The target is a bacterial globin domain-containing protein.

Target sequence: MSLTTRQKQLVQQSFAKVEPIAEQAAEIFYTTLFEYDPSLKRLFKNSIKSQGQKLMATLKIAVNSLDDLDGLVPVLHKLAERHVGYGVKAQHFTFVGNALLYTLKKGLGSEWNQELREAWINVFRLVATVMKSHAFNTKH

Starting minibinder sequence: DEEELRDYASIYLELYRRAKRERRRGNKRRARFYYSLSLFFFLLLVIQAKHLGYTPEEIDEIIRRA

Computed backbone of the complex, before any changes:
């Protein structure tokens, strides 16, 4: 269920490499979303540049949180149980995950590889598992 | 800051509402798309709020008010 130490390191190291080009990486992510569905642009009040900077700042926090999963997991599970009415499945992250992976691949260029891709996919699998109500409910 | 949390919450809620609406209309691909995005922004909200020291109850209130 959890990430390996190597997978955490790969995710953290690849994200650090994208930070110098964070604006470009984030712009690719939002451009991809808006090409898929232009009506989404109305949900975001800021320019693509500003919105991308905010996304990259939050993703940095997320990546650093891999060092404190014991603190994050119970909070995320509890809030997902309260506020997410659908059953959460790993497949619900496929579109966003693929868009983010595409963004990372474009930003990293030749440094992108299969092992790195698998490490990022495992992050999404972990998130989906944590957000499933029945996967983390102890019986009551 | 709290304004960024409110933005993430608002985006999450709108996407979640769109997902439910498309599901009721039978538009399974659009429903899954909106639901996938809603889960992503929900995740961003929780991560940033926890980083800023918000309690789960405070995060609940942010979502409720958004």
């Amino acid at each position: 269920m959890s990430l390996t130490t190597r997978q955490k390191q790969l995710v953290q190291q690849s994200f650090a490499k994208v930070e110098p080009i964070a604006e470009q990486a984030a712009e690719i992510f939002y451009t991809t979303l808006f090409e898929y569905d232009p009506s989404l642009k109305r949900l975001f009040k800021n320019s693509i540049k500003s919105q991308g900077q905010k996304l990259m700042a939050t993703l940095k926090i997320a990546v650093n949180s891999l060092d404190d999963l014991d603190g994050l997991v119970p909070v995320l599970h509890k809030l997902a149980e309260r506020h997410v009415g659908y059953g959460v499945k790993a497949q619900h992250f496929t579109f966003v995950g693929n868009a983010l992976l595409y963004t990372l691949k474009k930003g990293l260029g030749s440094e992108w590889n299969q092992e790195l891709r698998e490490a990022w996919i495992n992050v999404f699998r972990l998130v989906a598992t944590v957000m499933k109500s029945h996967a983390f409910n102890t019986k009551h | 800051d709290e304004e960024e949390l409110r933005d993430y919450a608002s985006i999450y809620l709108e996407l979640y509402r769109r997902a439910k609406r498309e599901r009721r209309r039978g538009n399974k691909r659009r429903a899954r798309f909106y639901y996938s995005l809603s889960l992503f922004f929900f995740l961003l909200l929780v991560i940033q709020a926890k980083h800023l020291g918000y309690t789960p109850e405070e995060i609940d209130e942010i979502i409720r008010r958004a």

Every structure and every effect on binding described here is a computed prediction rather than a measurement.

## Candidate 1

If we introduce V46→P/I59→F into the starting binder, we see much looser predicted binding. Binder V46 rests against target L76 and L79, whereas proline trades L76 for V75. The new F59 keeps the isoleucine's contact with target L79 and adds V75. These shifts are modest, so the likelier problem is proline within the binder's second helix, where it cannot donate a backbone hydrogen bond.

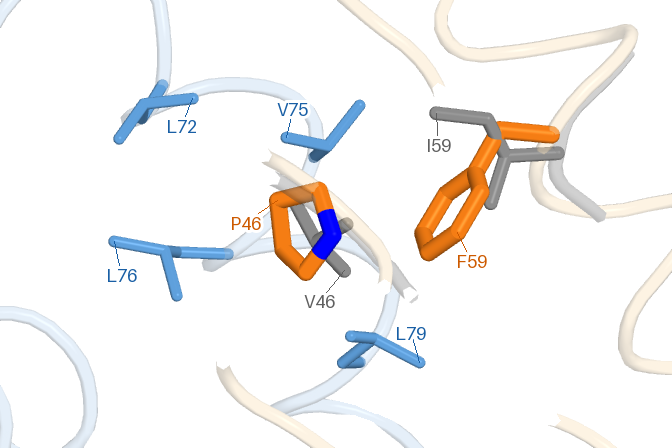
V46→P/I59→F near target V75, L76 and L79, with old side chains gray, new ones orange and target residues blue. Throughout, dashed lines are the polar contacts of just the one model drawn; the text follows the consensus of the predictions, so the two can differ.

## Candidate 2

Relative to the starting design, E14→Y/L44→T is predicted to make a poorer binder. Y14 keeps the glutamate's contact with target L43, reaches L40 and hydrogen-bonds to D37 and S39. Meanwhile, T44 retains target T58 but loses L55. Shortening a hydrophobic side chain may cost more than the new polar contacts return, although the swaps are not tested separately.

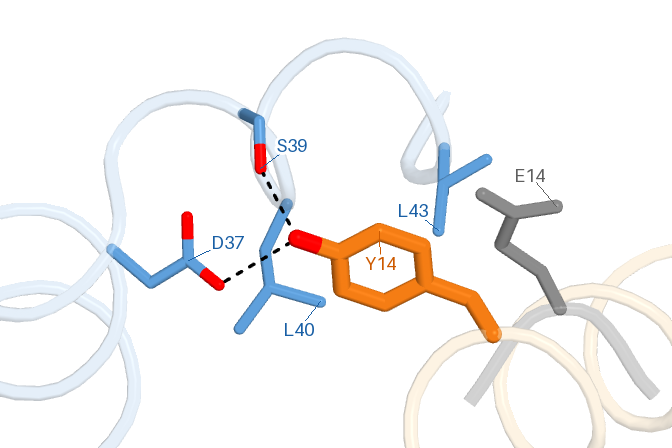
E14→Y beside target D37, S39, L40 and L43.

## Candidate 3

As modelled, L15→M/L43→Q is a loss for binding. Binder M15 still touches target L43 and adds L40. The binder's own L43 lies against target L76 and V127, and glutamine keeps only V127. A polar amide is plausibly a poor match for these nonpolar neighbors.

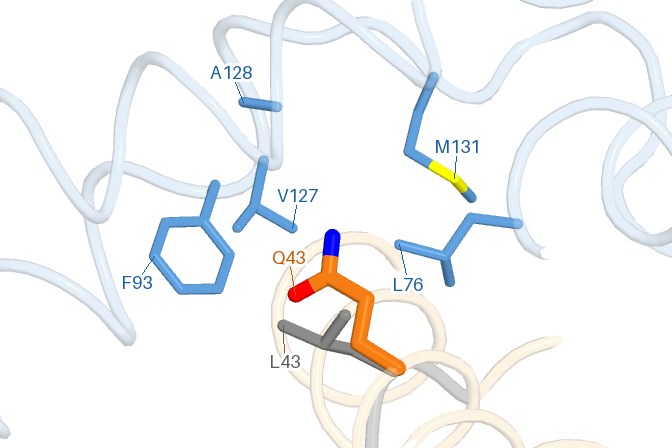
Binder L43→Q among target L76, F93, V127 and M131.

## Candidate 4

F40→W/D60→L is expected, relative to the best design so far, to be detrimental to binding. Binder F40 sits among target F29, L55 and V96. Tryptophan keeps V96 but leaves the others for F124, suggesting that its larger ring cannot settle in the same place. L60 replaces a salt bridge to target R82 and a hydrogen bond to H83 with nonpolar contacts at L79 and R82.

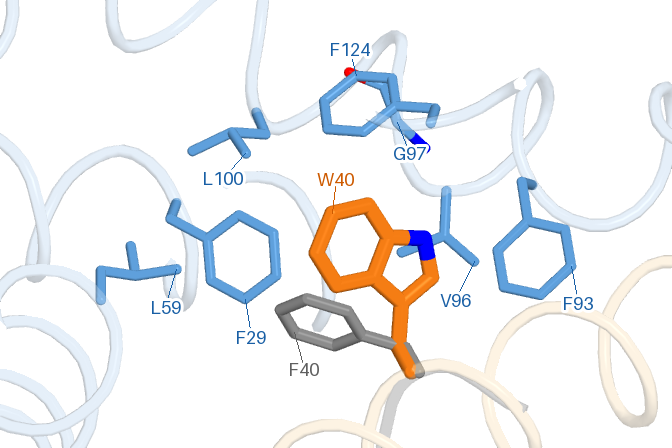
F40→W among target F29, L59, V96 and F124.

## Candidate 5

Y34→Q/D60→P is predicted to preserve affinity, so the starting design stays. Q34 keeps the tyrosine's hydrogen bond to target D37 while losing L40. P60, in the binder's third helix, touches target L79 and gives up the polar links to R82 and H83. Those links therefore appear dispensable, which points toward W40 as the previous candidate's difficulty.

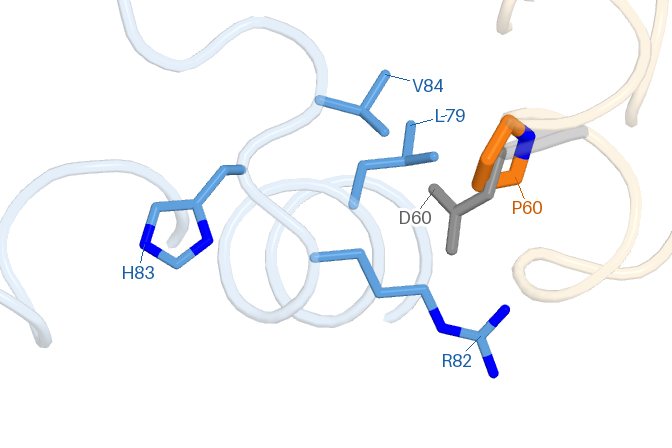
D60→P near target L79, R82 and H83.

## Candidate 6

If we introduce L44→Y/P56→W, predicted binding becomes much looser. Y44 keeps target T58 but exchanges L55 for K54, while W56 extends the proline's contact with target V75 to P74 and K78. Either bulky ring could disturb the fit. Threonine and tyrosine at binder position 44 both lose target L55, hinting that leucine suits this spot.

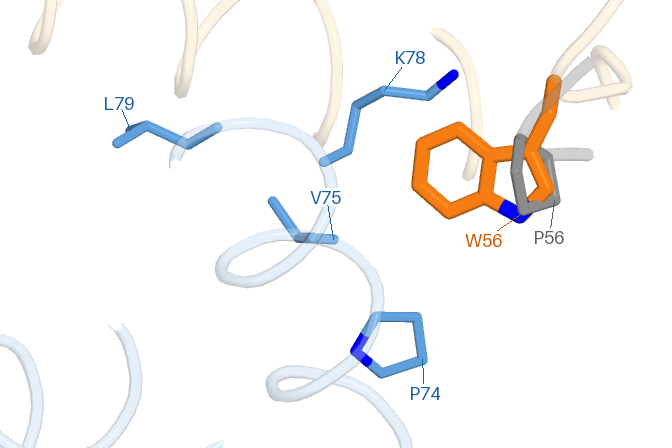
P56→W beside target P74, V75 and K78.

## Candidate 7

Relative to the best design so far, R23→P/Y35→H gives a roughly equivalent predicted binder and is not kept. P23 loses the arginine's contact with target Y86. H35 still lies against target Y86 and H92, but lacks the tyrosine's contact with V84 and its hydrogen bond to the Y86 backbone. A smaller aromatic ring seems sufficient here.

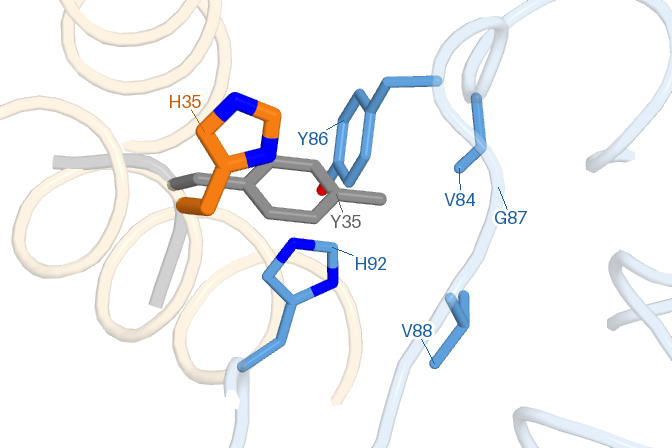
Y35→H near target V84, Y86 and H92.

## Candidate 8

As computed, L37→V/F41→Y is a gain for binding, and both swaps are carried forward. In the binder's second helix, V37 keeps target L33 and V96 while releasing L40, which binder L15 now touches. Y41 preserves the ring contact with target F44 and adds a hydrogen bond to Y30. Gaining a polar partner without sacrificing packing is a plausible explanation, but neither swap can be credited alone.

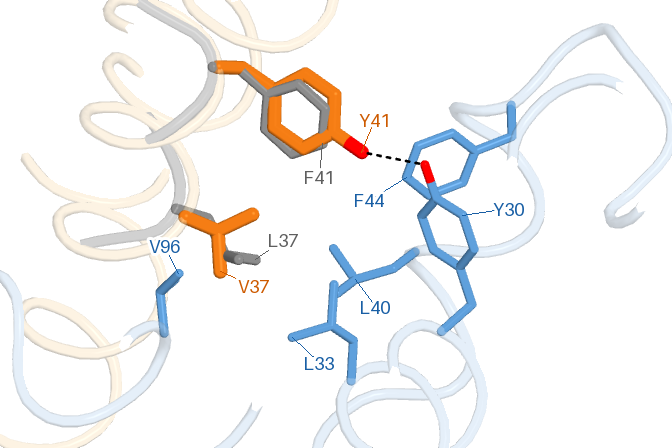
L37→V/F41→Y among target Y30, L33, L40, F44 and V96.

## Candidate 9

Against the updated design, V37→S/E57→W is expected to be detrimental to binding. Binder V37 meets target L33 and V96, whereas serine only grazes V96. Binder E57 has just a marginal contact with target R82, and tryptophan finds no stable partner. The likely cost is a small polar group where the target offers hydrophobic surface.

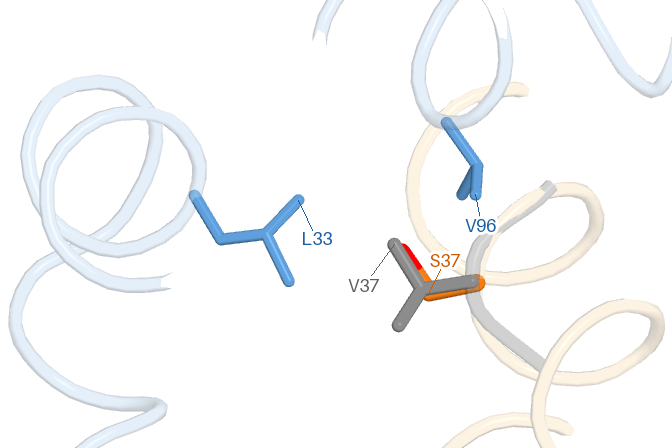
V37→S beside target L33 and V96.

## Candidate 10

Y16→F/I47→L, compared with the best design so far, is predicted to preserve affinity and is not adopted. Lacking a hydroxyl, F16 loses hydrogen bonds to the backbone of target G85 and Y86 and touches V84 instead. L47 keeps target A62 and L72 but loses T58 and I61. Both positions seem to tolerate a closely related side chain.

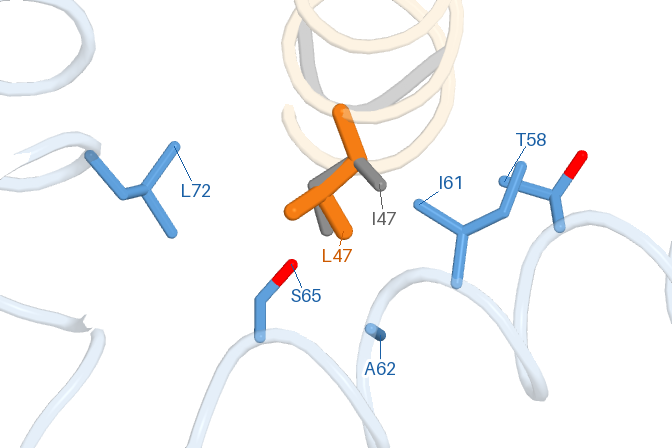
I47→L among target T58, I61, A62 and L72.

## Candidate 11

If we introduce L39→M/K50→I, predicted binding holds steady, and the design stays as it is. M39 retains target V84 and F93 and exchanges V88 for M131, a reasonable trade for a flexible hydrophobic chain. I50 keeps the lysine's contacts with target L72 and V75, though not G71, suggesting that a charge is unnecessary there.

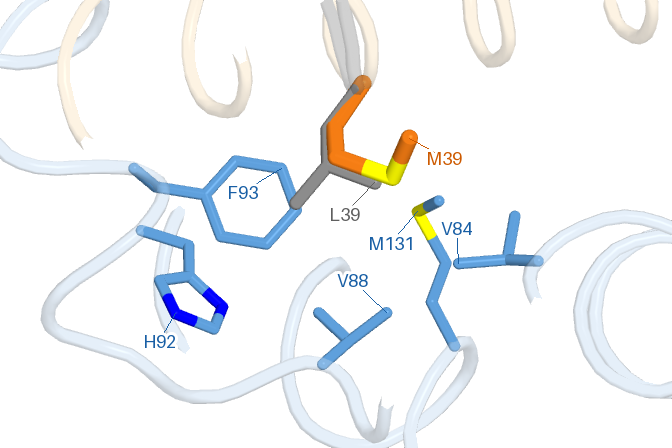
L39→M among target V84, V88, F93 and M131.

## Candidate 12

Relative to the best design so far, R23→L/D60→E is predicted to make a poorer binder. L23 only brushes target Y86, where arginine makes fuller contact. E60 keeps the salt bridge to target R82 but trades H83 for L79. Earlier candidates lose the Y86 and H83 contacts without penalty, so these changes do not readily explain the result.

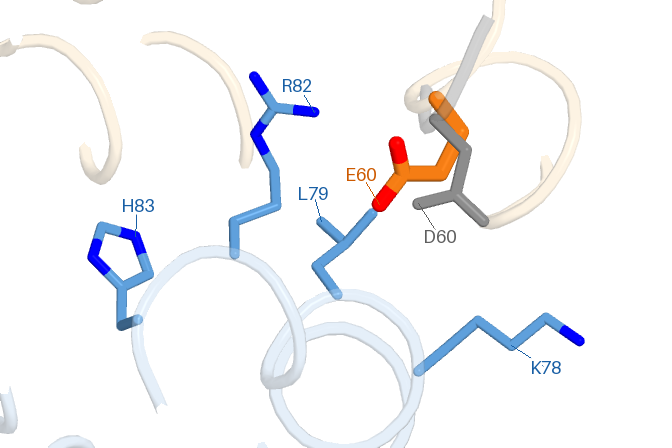
D60→E near target L79, R82 and H83.

## Candidate 13

As modelled, R18→S/F40→Y is a large loss for binding. S18 lacks the arginine's hydrogen bond to target S39. Y40 remains against target F29, L55 and V96 but loses L59 and L100. Burying a hydroxyl in this hydrophobic pocket may be costly. Together with the tryptophan candidate, this suggests a preference for phenylalanine, though each result includes a second swap.

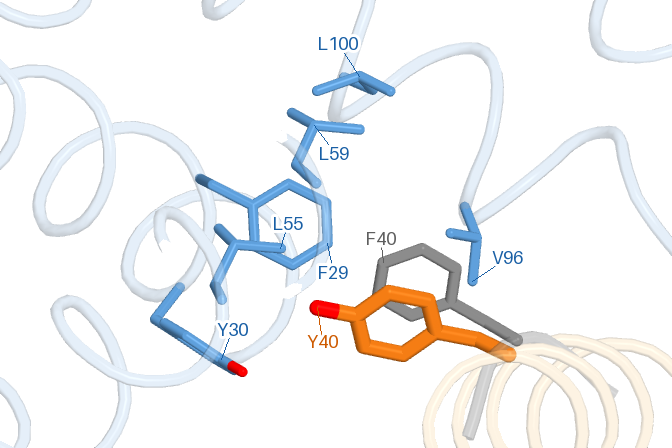
F40→Y among target F29, L55, L59, V96 and L100.

## Candidate 14

K20→M/S36→T is expected to be detrimental to binding the target. M20 reaches target Y86, whereas lysine has no lasting contact. Binder S36 hydrogen-bonds to the backbone of target H92 and V96 and touches F95, but threonine merely rests against H92. Its extra methyl group may keep the hydroxyl from approaching the backbone.

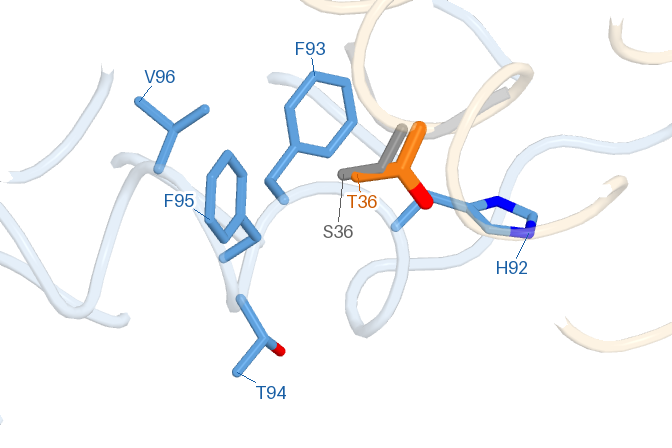
S36→T beside target H92, F95 and V96.

## Candidate 15

K50→V/P56→A, compared with the best design so far, is predicted to enhance affinity, and both swaps are kept. V50 holds target L72 and V75 while losing G71. A56, like the proline before it, only skims the target around K78 and L79. The contacts offer little explanation, since isoleucine at binder position 50 has the same partners in a candidate that brings no gain. Valine's smaller size or alanine's more flexible backbone may help.

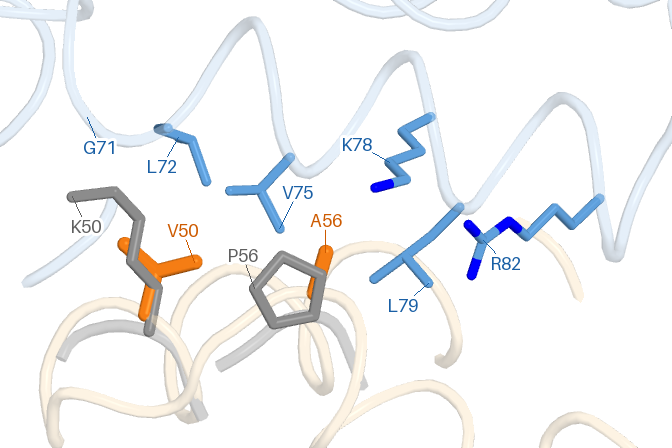
K50→V/P56→A near target L72, V75, K78 and L79.

## Candidate 16

If we introduce S36→F/I63→H, we see much looser predicted binding. F36 touches target H92 but loses the serine's hydrogen bonds to the H92 and V96 backbone. H63 meets target L79 and R82 in place of the isoleucine's partner, H83. As with threonine, binder position 36 appears short of room, although the histidine may also contribute.

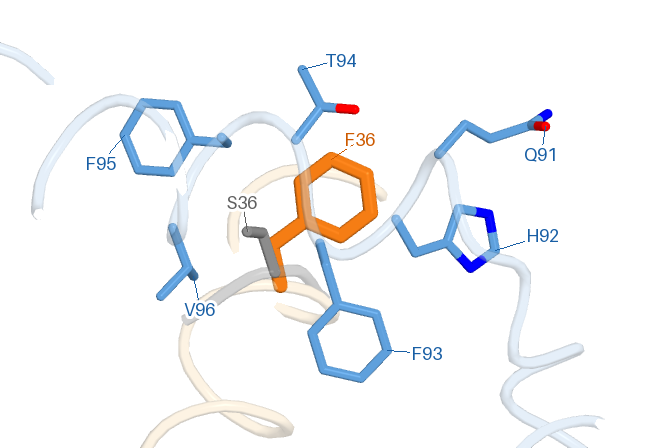
S36→F beside target H92, F95 and V96.

## Candidate 17

Relative to the best design so far, Y12→F/I47→V is predicted to make an equivalent binder and is not retained. F12 loses the hydrogen bond to the backbone of target H83 but lies against H83 and V84. V47 keeps the isoleucine's partners, target T58, I61, A62 and L72. Preserved hydrophobic packing seems to be enough.

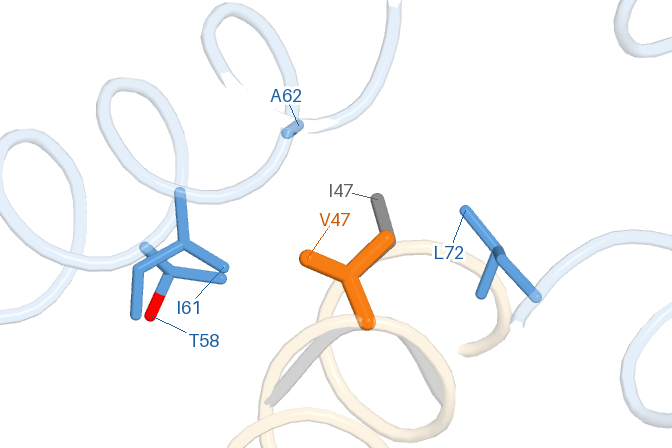
I47→V among target T58, I61, A62 and L72.

## What the target favors

The best design overall carries L37→V/F41→Y/K50→V/P56→A. It is predicted to bind far better than the starting design, and its interface is modelled with confidence.

Final sequence: DEEELRDYASIYLELYRRAKRERRRGNKRRARFYYSVSLFYFLLLVIQAVHLGYTAEEIDEIIRRA

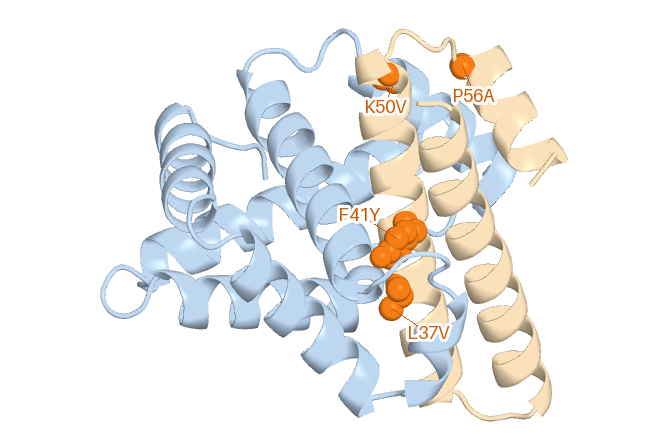
The final complex, with the target pale blue, the binder pale orange and the side chains that differ from the start as orange spheres.

The binder's second helix carries most of the interface. Because the swaps come in pairs, preferences at single positions remain inferences. The predictions favor a small serine at 36 to hydrogen-bond with the target backbone, phenylalanine at 40 in the hydrophobic pocket, and leucines at 43 and 44. They also favor valine at 37 together with a tyrosine at 41 that reaches target Y30, and valine at 50 together with alanine at 56. Binder F33 and F42 make broad contacts but are never varied.

Binder positions 12, 16, 35, 39 and 47 appear to accept similar side chains, and the salt bridge from position 60 seems optional. The predictions disfavor proline at 46, larger residues at 36 or 40, and polar replacements at 37, 43 or 44, where the target presents largely hydrophobic surface.